The surface this nanobody covers on its target, a bacterial HicA family toxin from a type II toxin-antitoxin system, takes in an aromatic and lysine-rich helical face, the neighboring strands and several loops.

Target sequence: MTSVEKLFDRFLNCPSGLRYVEIERVLIYVGFQKILAKGSHVKFKHCNLKSDLIIPVHGNDCKSFYKIYVAKIVKKLMYEKSKK

Starting nanobody: DVQLVESGGGLVQPGGSLRLSCAYSGSLGGDYIMDWYRQAPGKERELVAGILVLADSRADSTNYADSVKGRFTISRDSAKNTVYLQMNSLKPEDTAVYYCNAQVELDDDFYNYWGQGTQVTVSS

Predicted complex (target, then binder):
């Protein structure tokens, strides 16, 4: 497994154990594009999502419940992709 | 489609209290985040408080900016389609337009909604 594939596995199993920069690497790996960093939040776009994902970032990290929720969204994306 | 409408803003003296409401039309489903942001004139929009609701979780998770911890409380009443921000011990620095933001997983799609905002002014 590559280093990003190992990081992705950690993200799926324990997202709250990752720092924000690691979450960002995973999001880019699975096809998100970072599109806006203004104020206290960062936006991410994905071609299979109808809306941008927002992660509030403070002090170079984000709160765990955003990591948990983002992981649920990514799991849903990967499930829908596998059905097709 | 979901619409968010904030209410409960107003003018209050320092030390006072207000309760903001974010009423939503339609369903947010079982898995969503509702966040309160605020923006003061000439400043960038900042996170104030958030609530994570998961259908498979026993309890909601909440998050607060350090500047409001112990003074503000976020809660929800799903029967009324509303999320609340109780603001106590208000200070002049809490003066801002307050916005609610919903990040919602519904019908195998992801949606992000913003309200139009409600003004809170804390002034003697």
């Amino acid at each position: 497994m590559t280093s990003v594939e190992k990081l992705f596995d950690r993200f799926l199993n324990c997202p709250s154990g990752l720092r924000y920069v690691e979450i960002e690497r995973v999001l880019i790996y699975v096809g998100f594009q970072k599109i806006l960093a203004k104020g206290s939040h960062v936006k991410f776009k994905h071609c299979n999502l109808k809306s941008d994902l927002i992660i509030p970032v403070h002090g170079n990290d984000c709160k765990s419940f955003y990591k948990i929720y983002v992981a649920k969204i990514v799991k849903k994306l990967m499930y829908e992709k596998s059905k097709k | 489609d979901v619409q968010l409408v904030e209410s409960g803003g107003g003018l209050v003296q320092p030390g006072g209290s207000l309760r903001l409401s974010c009423a939503y039309s339609g369903s947010l489903g079982g898995d969503y985040i509702m966040d309160w942001y605020r923006q003061a004139p000439g400043k960038e929009r900042e996170l104030v408080a958030g609530i994570l609701v998961l259908a498979d979780s026993r309890a909601d998770s909440t998050n607060y900016a350090d500047s409001v911890k112990g003074r503000f409380t976020i809660s929800r009443d799903s029967a009324k389609n509303t999320v609340y921000l109780q603001m106590n011990s208000l200070k002049p620095e809490d003066t801002a337009v307050y916005y609610c933001n919903a990040q919602v997983e519904l019908d195998d799609d992801f949606y992000n909604y913003w309200g139009q905002g409600t003004q809170v002014t804390v002034s003697s």

Residues are numbered sequentially along each chain, not by an antibody scheme. Every structure here is predicted, and every effect on binding is calculated from those models rather than measured.

At the start, the binder's CDR1 and CDR2 meet the target's helical Phe65, Tyr66, Tyr69 and Lys72. CDR3 runs from target Lys50 and Ile54 across to Lys76, while the framework reaches target Ser40, His41 and Pro56. Each mutant is compared with the working design, the best one so far.

## Mutant 1: Tyr111Met

Tyr111Met, in CDR3, is neither favored nor disfavored by the calculation. Methionine lies against target Lys50 as tyrosine did, so the ring seems dispensable. Binder Asp31 loses a backbone hydrogen bond to target Tyr69 without evident cost. Tyr111 stays.

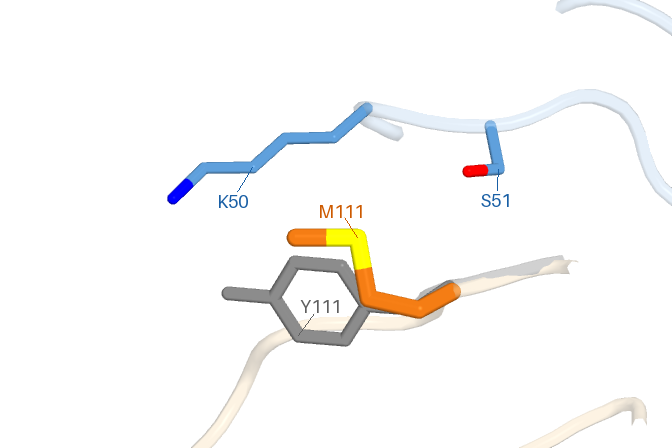
Tyr111Met beside target Lys50 and Ser51, with the old side chain gray, the new one orange and target residues blue. Dashes in these pictures mark polar contacts in a single prediction; the description keeps to bonds found in a majority of the models.

## Mutant 2: Ile33Phe

The calculation strongly disfavors Ile33Phe, in CDR1. Isoleucine nestles against target Phe65, Tyr66 and Tyr69, whereas the mutant cannot be placed reliably on the target. A rigid phenyl ring is probably too bulky for the space among these aromatics.

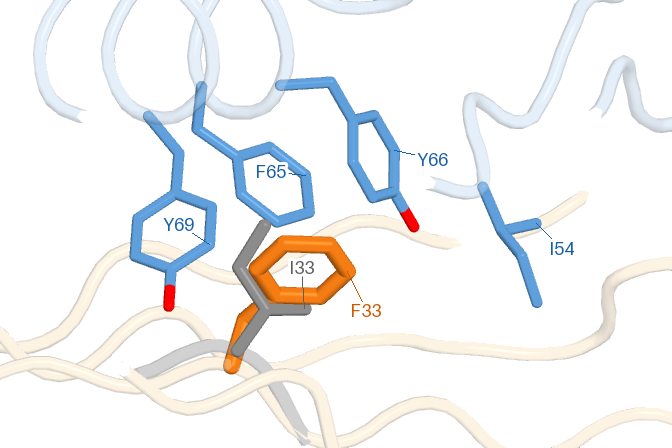
Ile33Phe with target Ile54, Phe65, Tyr66 and Tyr69.

## Mutant 3: Asp108Lys

Asp108Lys reverses a CDR3 charge and comes out about even. Aspartate forms a salt bridge with target Lys76 but sits close to the similarly charged Glu80. Lysine gives up both relationships and approaches target Lys83 instead. Lost attraction and relieved repulsion may roughly cancel, and Asp108 stays.

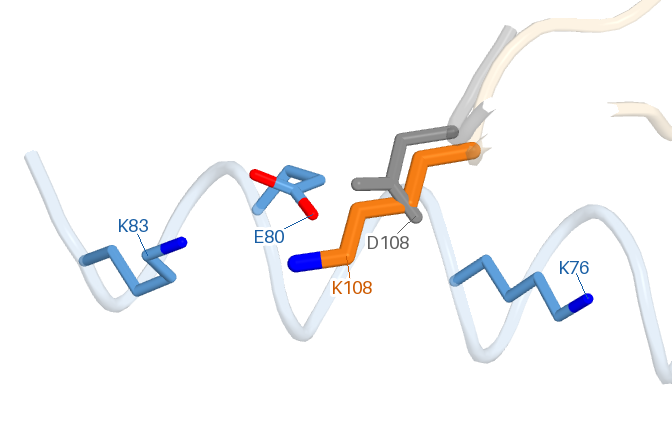
Asp108Lys with target Lys76, Glu80 and Lys83.

## Mutant 4: Ile33Ala

Ile33Ala is heavily disfavored. Alanine still touches target Tyr69 but no longer reaches Phe65 or Tyr66. The loss spreads to CDR3, where binder Glu105 leaves target Ile73 and binder Phe110 leaves target Tyr69. A methyl group apparently leaves this hydrophobic site underfilled.

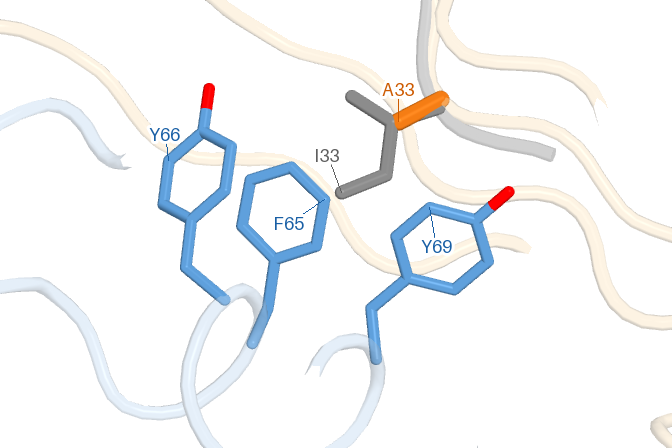
Ile33Ala with target Phe65, Tyr66 and Tyr69.

## Mutant 5: Asp35Thr

With Asp35Thr, in CDR1, the calculation turns sharply against the design. Aspartate rests against target Tyr66 and hydrogen-bonds to it, and the mutant yields no trustworthy complex. Threonine can hydrogen-bond too, but its branched, neutral side chain may be a poor substitute for a carboxylate facing a tyrosine.

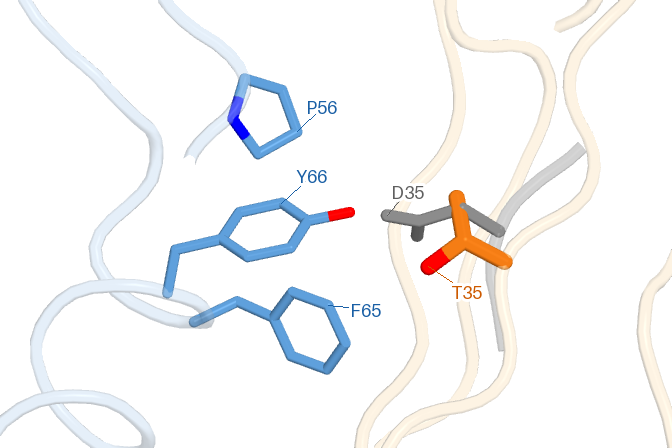
Asp35Thr with target Pro56, Phe65 and Tyr66.

## Mutant 6: Ile33Ser

Ile33Ser is disfavored by a wide margin. The model finds no dependable binding arrangement, so there are no new contacts to inspect. Small, polar serine presumably cannot replace the hydrocarbon surface that isoleucine offers to the target's aromatic rings.

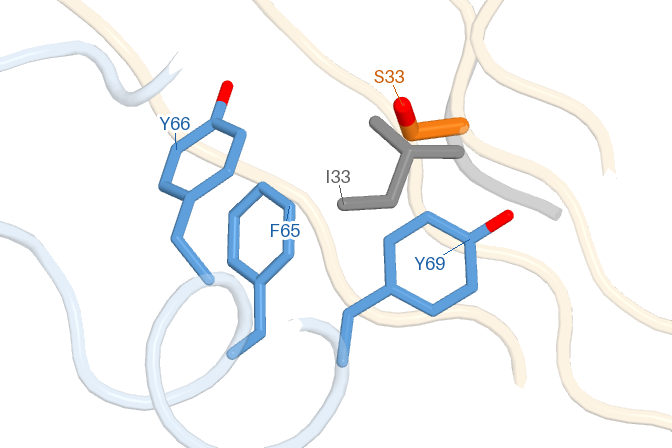
Ile33Ser with target Phe65, Tyr66 and Tyr69.

## Mutant 7: Leu52Tyr

Leu52Tyr, in CDR2, is favored by the calculation and becomes the working design. Tyrosine meets the same target residues as leucine, Phe65 and Tyr69, perhaps with a better fit.

The surroundings shift as well. In the binder's framework, Asn63 gains contact with target Tyr66, and Asp66 hydrogen-bonds to target His58. Meanwhile binder Leu54 leaves target Lys72, and binder Asp31 and Glu105 lose their backbone hydrogen bonds to target Tyr69. The gain may therefore reflect how the whole nanobody settles.

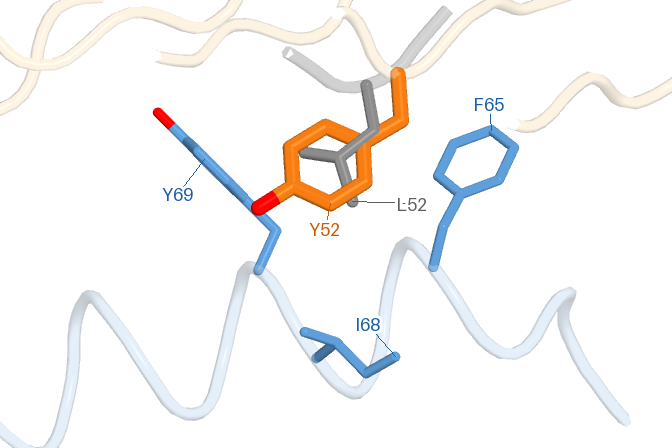
Leu52Tyr with target Phe65, Ile68 and Tyr69.

## Mutant 8: Ile33Thr

The calculation comes down firmly against Ile33Thr. Threonine keeps contact with target Tyr66 and Tyr69 but loses Phe65. Binder Asn63 also lets go of target Tyr66, and binder Asp66 loses its hydrogen bond to target His58. Threonine branches like isoleucine, but seems too short and polar to stand in for it.

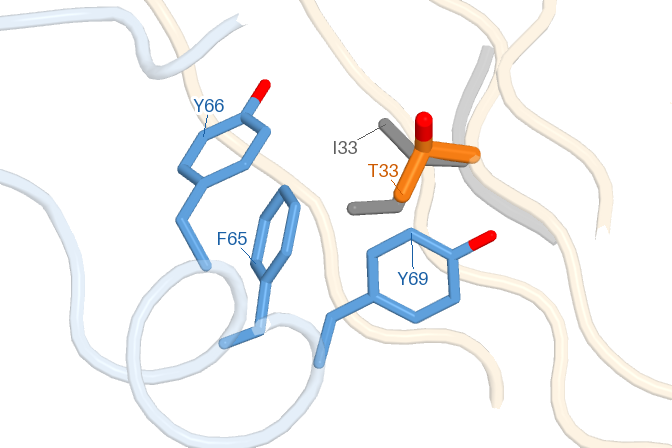
Ile33Thr with target Phe65, Tyr66 and Tyr69.

## Mutant 9: Gly50Ser

Gly50Ser, in CDR2, is strongly disfavored. Glycine only grazes target Phe65 and Tyr66, while serine presses against Phe65 and hydrogen-bonds to Tyr66. That looks attractive until you check the neighbors: binder Asp35 loses its packing against target Tyr66, and binder Asn63 loses both its packing and its hydrogen bond there. Even a small side chain seems to crowd out more useful interactions.

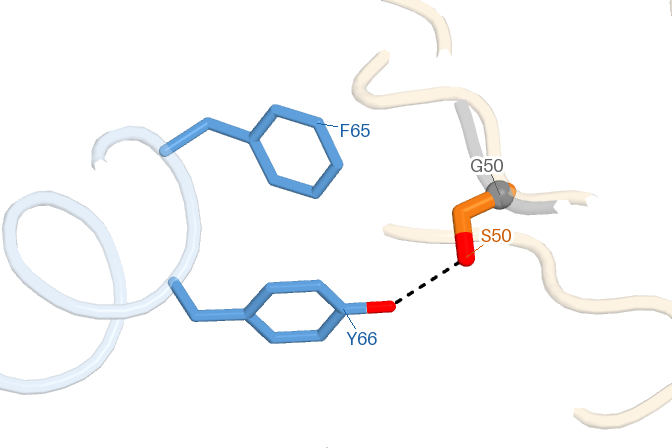
Gly50Ser with target Phe65 and Tyr66.

## Mutant 10: Asp109Leu

The calculation is essentially indifferent to Asp109Leu, in CDR3. The salt bridge to target Lys50 disappears, leucine finds no lasting partner, and binder Tyr111 also drifts away from that lysine. This loop contact appears to contribute little, perhaps because water competes for the charges. Asp109 is retained.

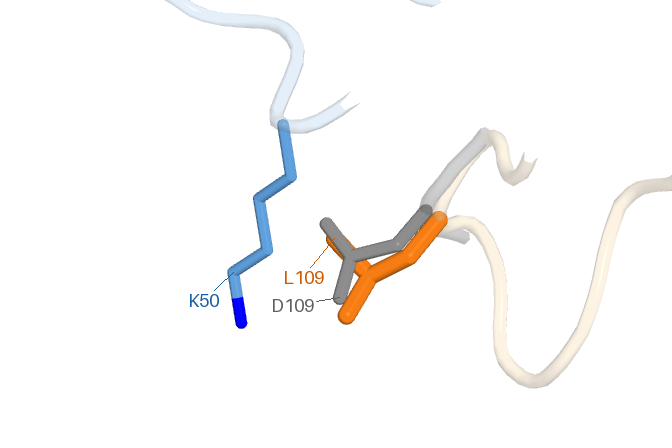
Asp109Leu with target Lys50.

## Mutant 11: Asp35Phe

Asp35Phe is heavily disfavored by the calculation. No reliable complex emerges, and a phenyl ring cannot reproduce aspartate's hydrogen bond to target Tyr66. Taken with the threonine result, this suggests a need for a compact, well-aimed hydrogen-bond acceptor.

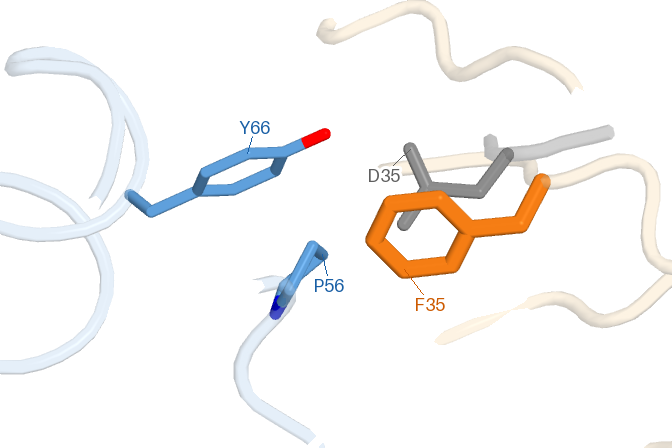
Asp35Phe with target Pro56 and Tyr66.

## Mutant 12: Gly50Asp

Gly50Asp, too, is sharply disfavored, and the model cannot settle on a placement. Where glycine skims target Phe65 and Tyr66, aspartate would add both bulk and a charge that is hard to bury. Since neutral serine also fares poorly, lack of room is the simpler inference.

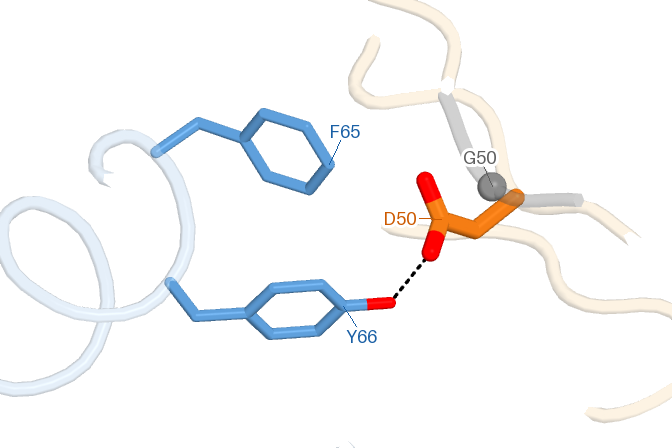
Gly50Asp with target Phe65 and Tyr66.

## Mutant 13: Glu105Arg

The calculation favors Glu105Arg, in CDR3, and it joins Tyr52 in the working design. Glutamate had salt bridges with target Lys72 and Lys76 and touched Ile73. Arginine forfeits those bridges and brings positive charge near Lys72, but lies along Tyr69, Lys72 and Ile73 and restores the backbone hydrogen bond to Tyr69.

Binder Tyr52 now hydrogen-bonds to target Lys72, although binder Phe110 loses contact with target Tyr69. The long side chain's packing and the added hydrogen bonds plausibly outweigh the less attractive charge pairing.

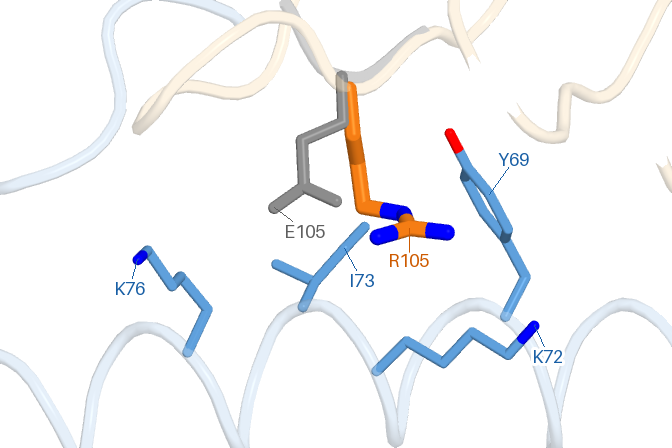
Glu105Arg with target Tyr69, Lys72, Ile73 and Lys76.

## Mutant 14: Gly50Lys

Gly50Lys is disfavored by a large margin and gives no credible bound arrangement. Glycine's slight brush with target Phe65 and Tyr66 probably leaves no space for a long side chain. Neutral, negative and positive replacements all do badly, which points to crowding more than charge.

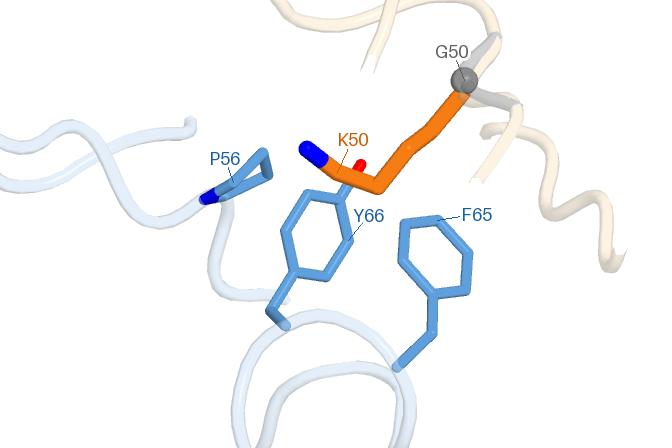
Gly50Lys laid onto the earlier design's pose, with target Pro56, Phe65 and Tyr66.

## Mutant 15: Ile33Val

Ile33Val removes a single carbon and is strongly disfavored. Valine still touches target Phe65, Tyr66 and Tyr69, so its own contacts do not explain the drop. Binder Asn63, however, loses its hydrogen bond and packing with target Tyr66. Isoleucine's exact size and shape may hold this aromatic cluster in register with the rest of the binder.

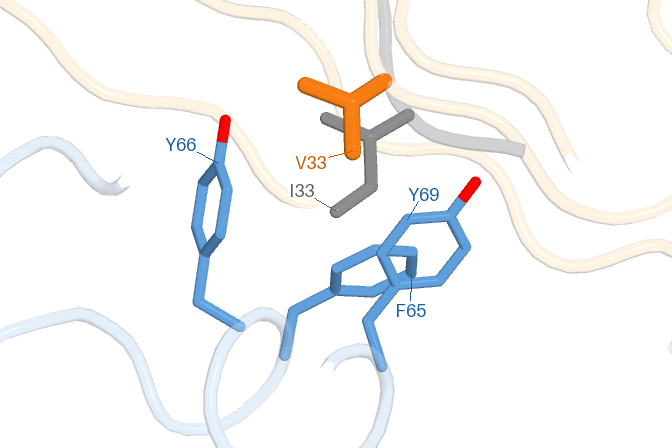
Ile33Val with target Phe65, Tyr66 and Tyr69.

## Mutant 16: Tyr52Phe

The calculation weighs heavily against Tyr52Phe. Without the hydroxyl, the ring keeps target Phe65 but loses Tyr69 and the hydrogen bond to Lys72. Binder Asn112 also slips off target Ile54. The hydroxyl likely helps position the ring, although the Lys72 bond appeared only with Arg105 and so cannot explain tyrosine's earlier advantage over leucine.

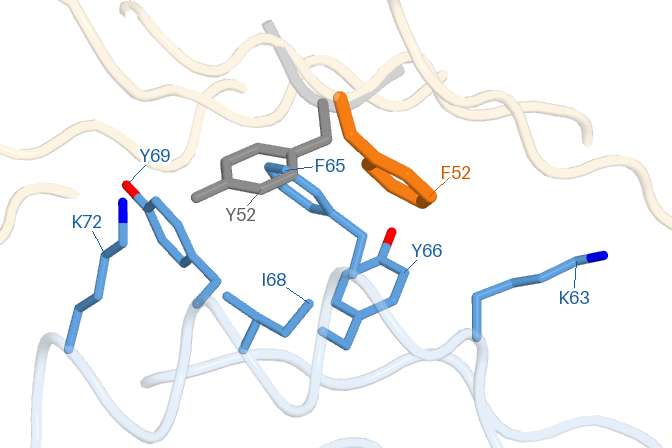
Tyr52Phe with target Lys63, Phe65, Tyr66, Ile68, Tyr69 and Lys72.

## Mutant 17: Gln103Asp

Gln103Asp, in CDR3, is strongly disfavored by the calculation. Glutamine spans strand and helix: it rests on target Ile54, hydrogen-bonds to that residue's backbone, and also has a backbone hydrogen bond with target Tyr69. The mutant has no convincing placement. Aspartate is shorter, charged and lacks the amide donor, so it probably cannot maintain the link to the strand.

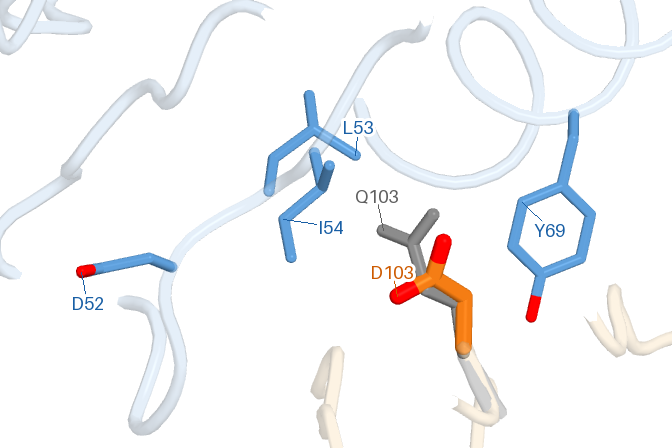
Gln103Asp laid onto the earlier design's pose, with target Asp52, Leu53, Ile54 and Tyr69.

## What the predictions favor

The best design is Leu52Tyr + Glu105Arg, which the calculation strongly favors over the starting nanobody and models with a confident interface.

Final sequence: DVQLVESGGGLVQPGGSLRLSCAYSGSLGGDYIMDWYRQAPGKERELVAGIYVLADSRADSTNYADSVKGRFTISRDSAKNTVYLQMNSLKPEDTAVYYCNAQVRLDDDFYNYWGQGTQVTVSS

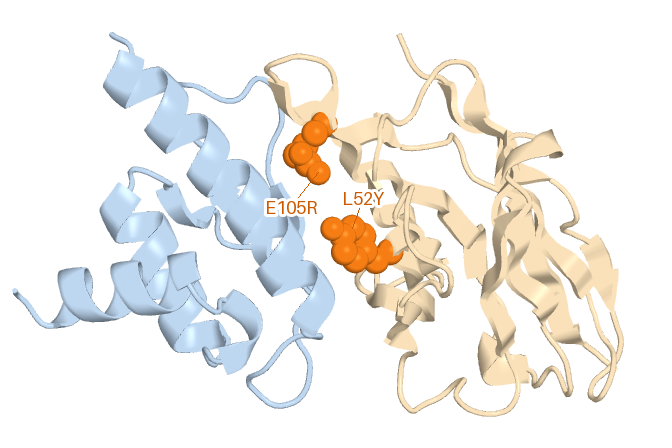
The final complex, with the target pale blue, the binder pale orange and the changed side chains as orange spheres.

The predictions favor a close fit around target Phe65, Tyr66 and Tyr69. On the binder, that means isoleucine at 33, aspartate at 35 to hydrogen-bond with target Tyr66, and glycine at 50 to leave room. Tyrosine at 52 supplies both a ring and a hydroxyl, while arginine at 105 lies along the target helix.

Along the target strand, the models prefer binder Gln103 to aspartate. Binder Phe110, Asn112 and Trp114 also contact this region, though they were never varied. Binder positions 108, 109 and 111 each tolerate the change tried, with no predicted gain.

Avoid resizing binder Ile33, filling the space at Gly50, or stripping the hydrogen-bonding groups from Asp35, Tyr52 and Gln103. Avoid choosing residues by opposite charge alone, too: despite this target's many lysines, its predicted binding appears to depend more on shape and well-placed hydrogen bonds than on the salt bridges tested.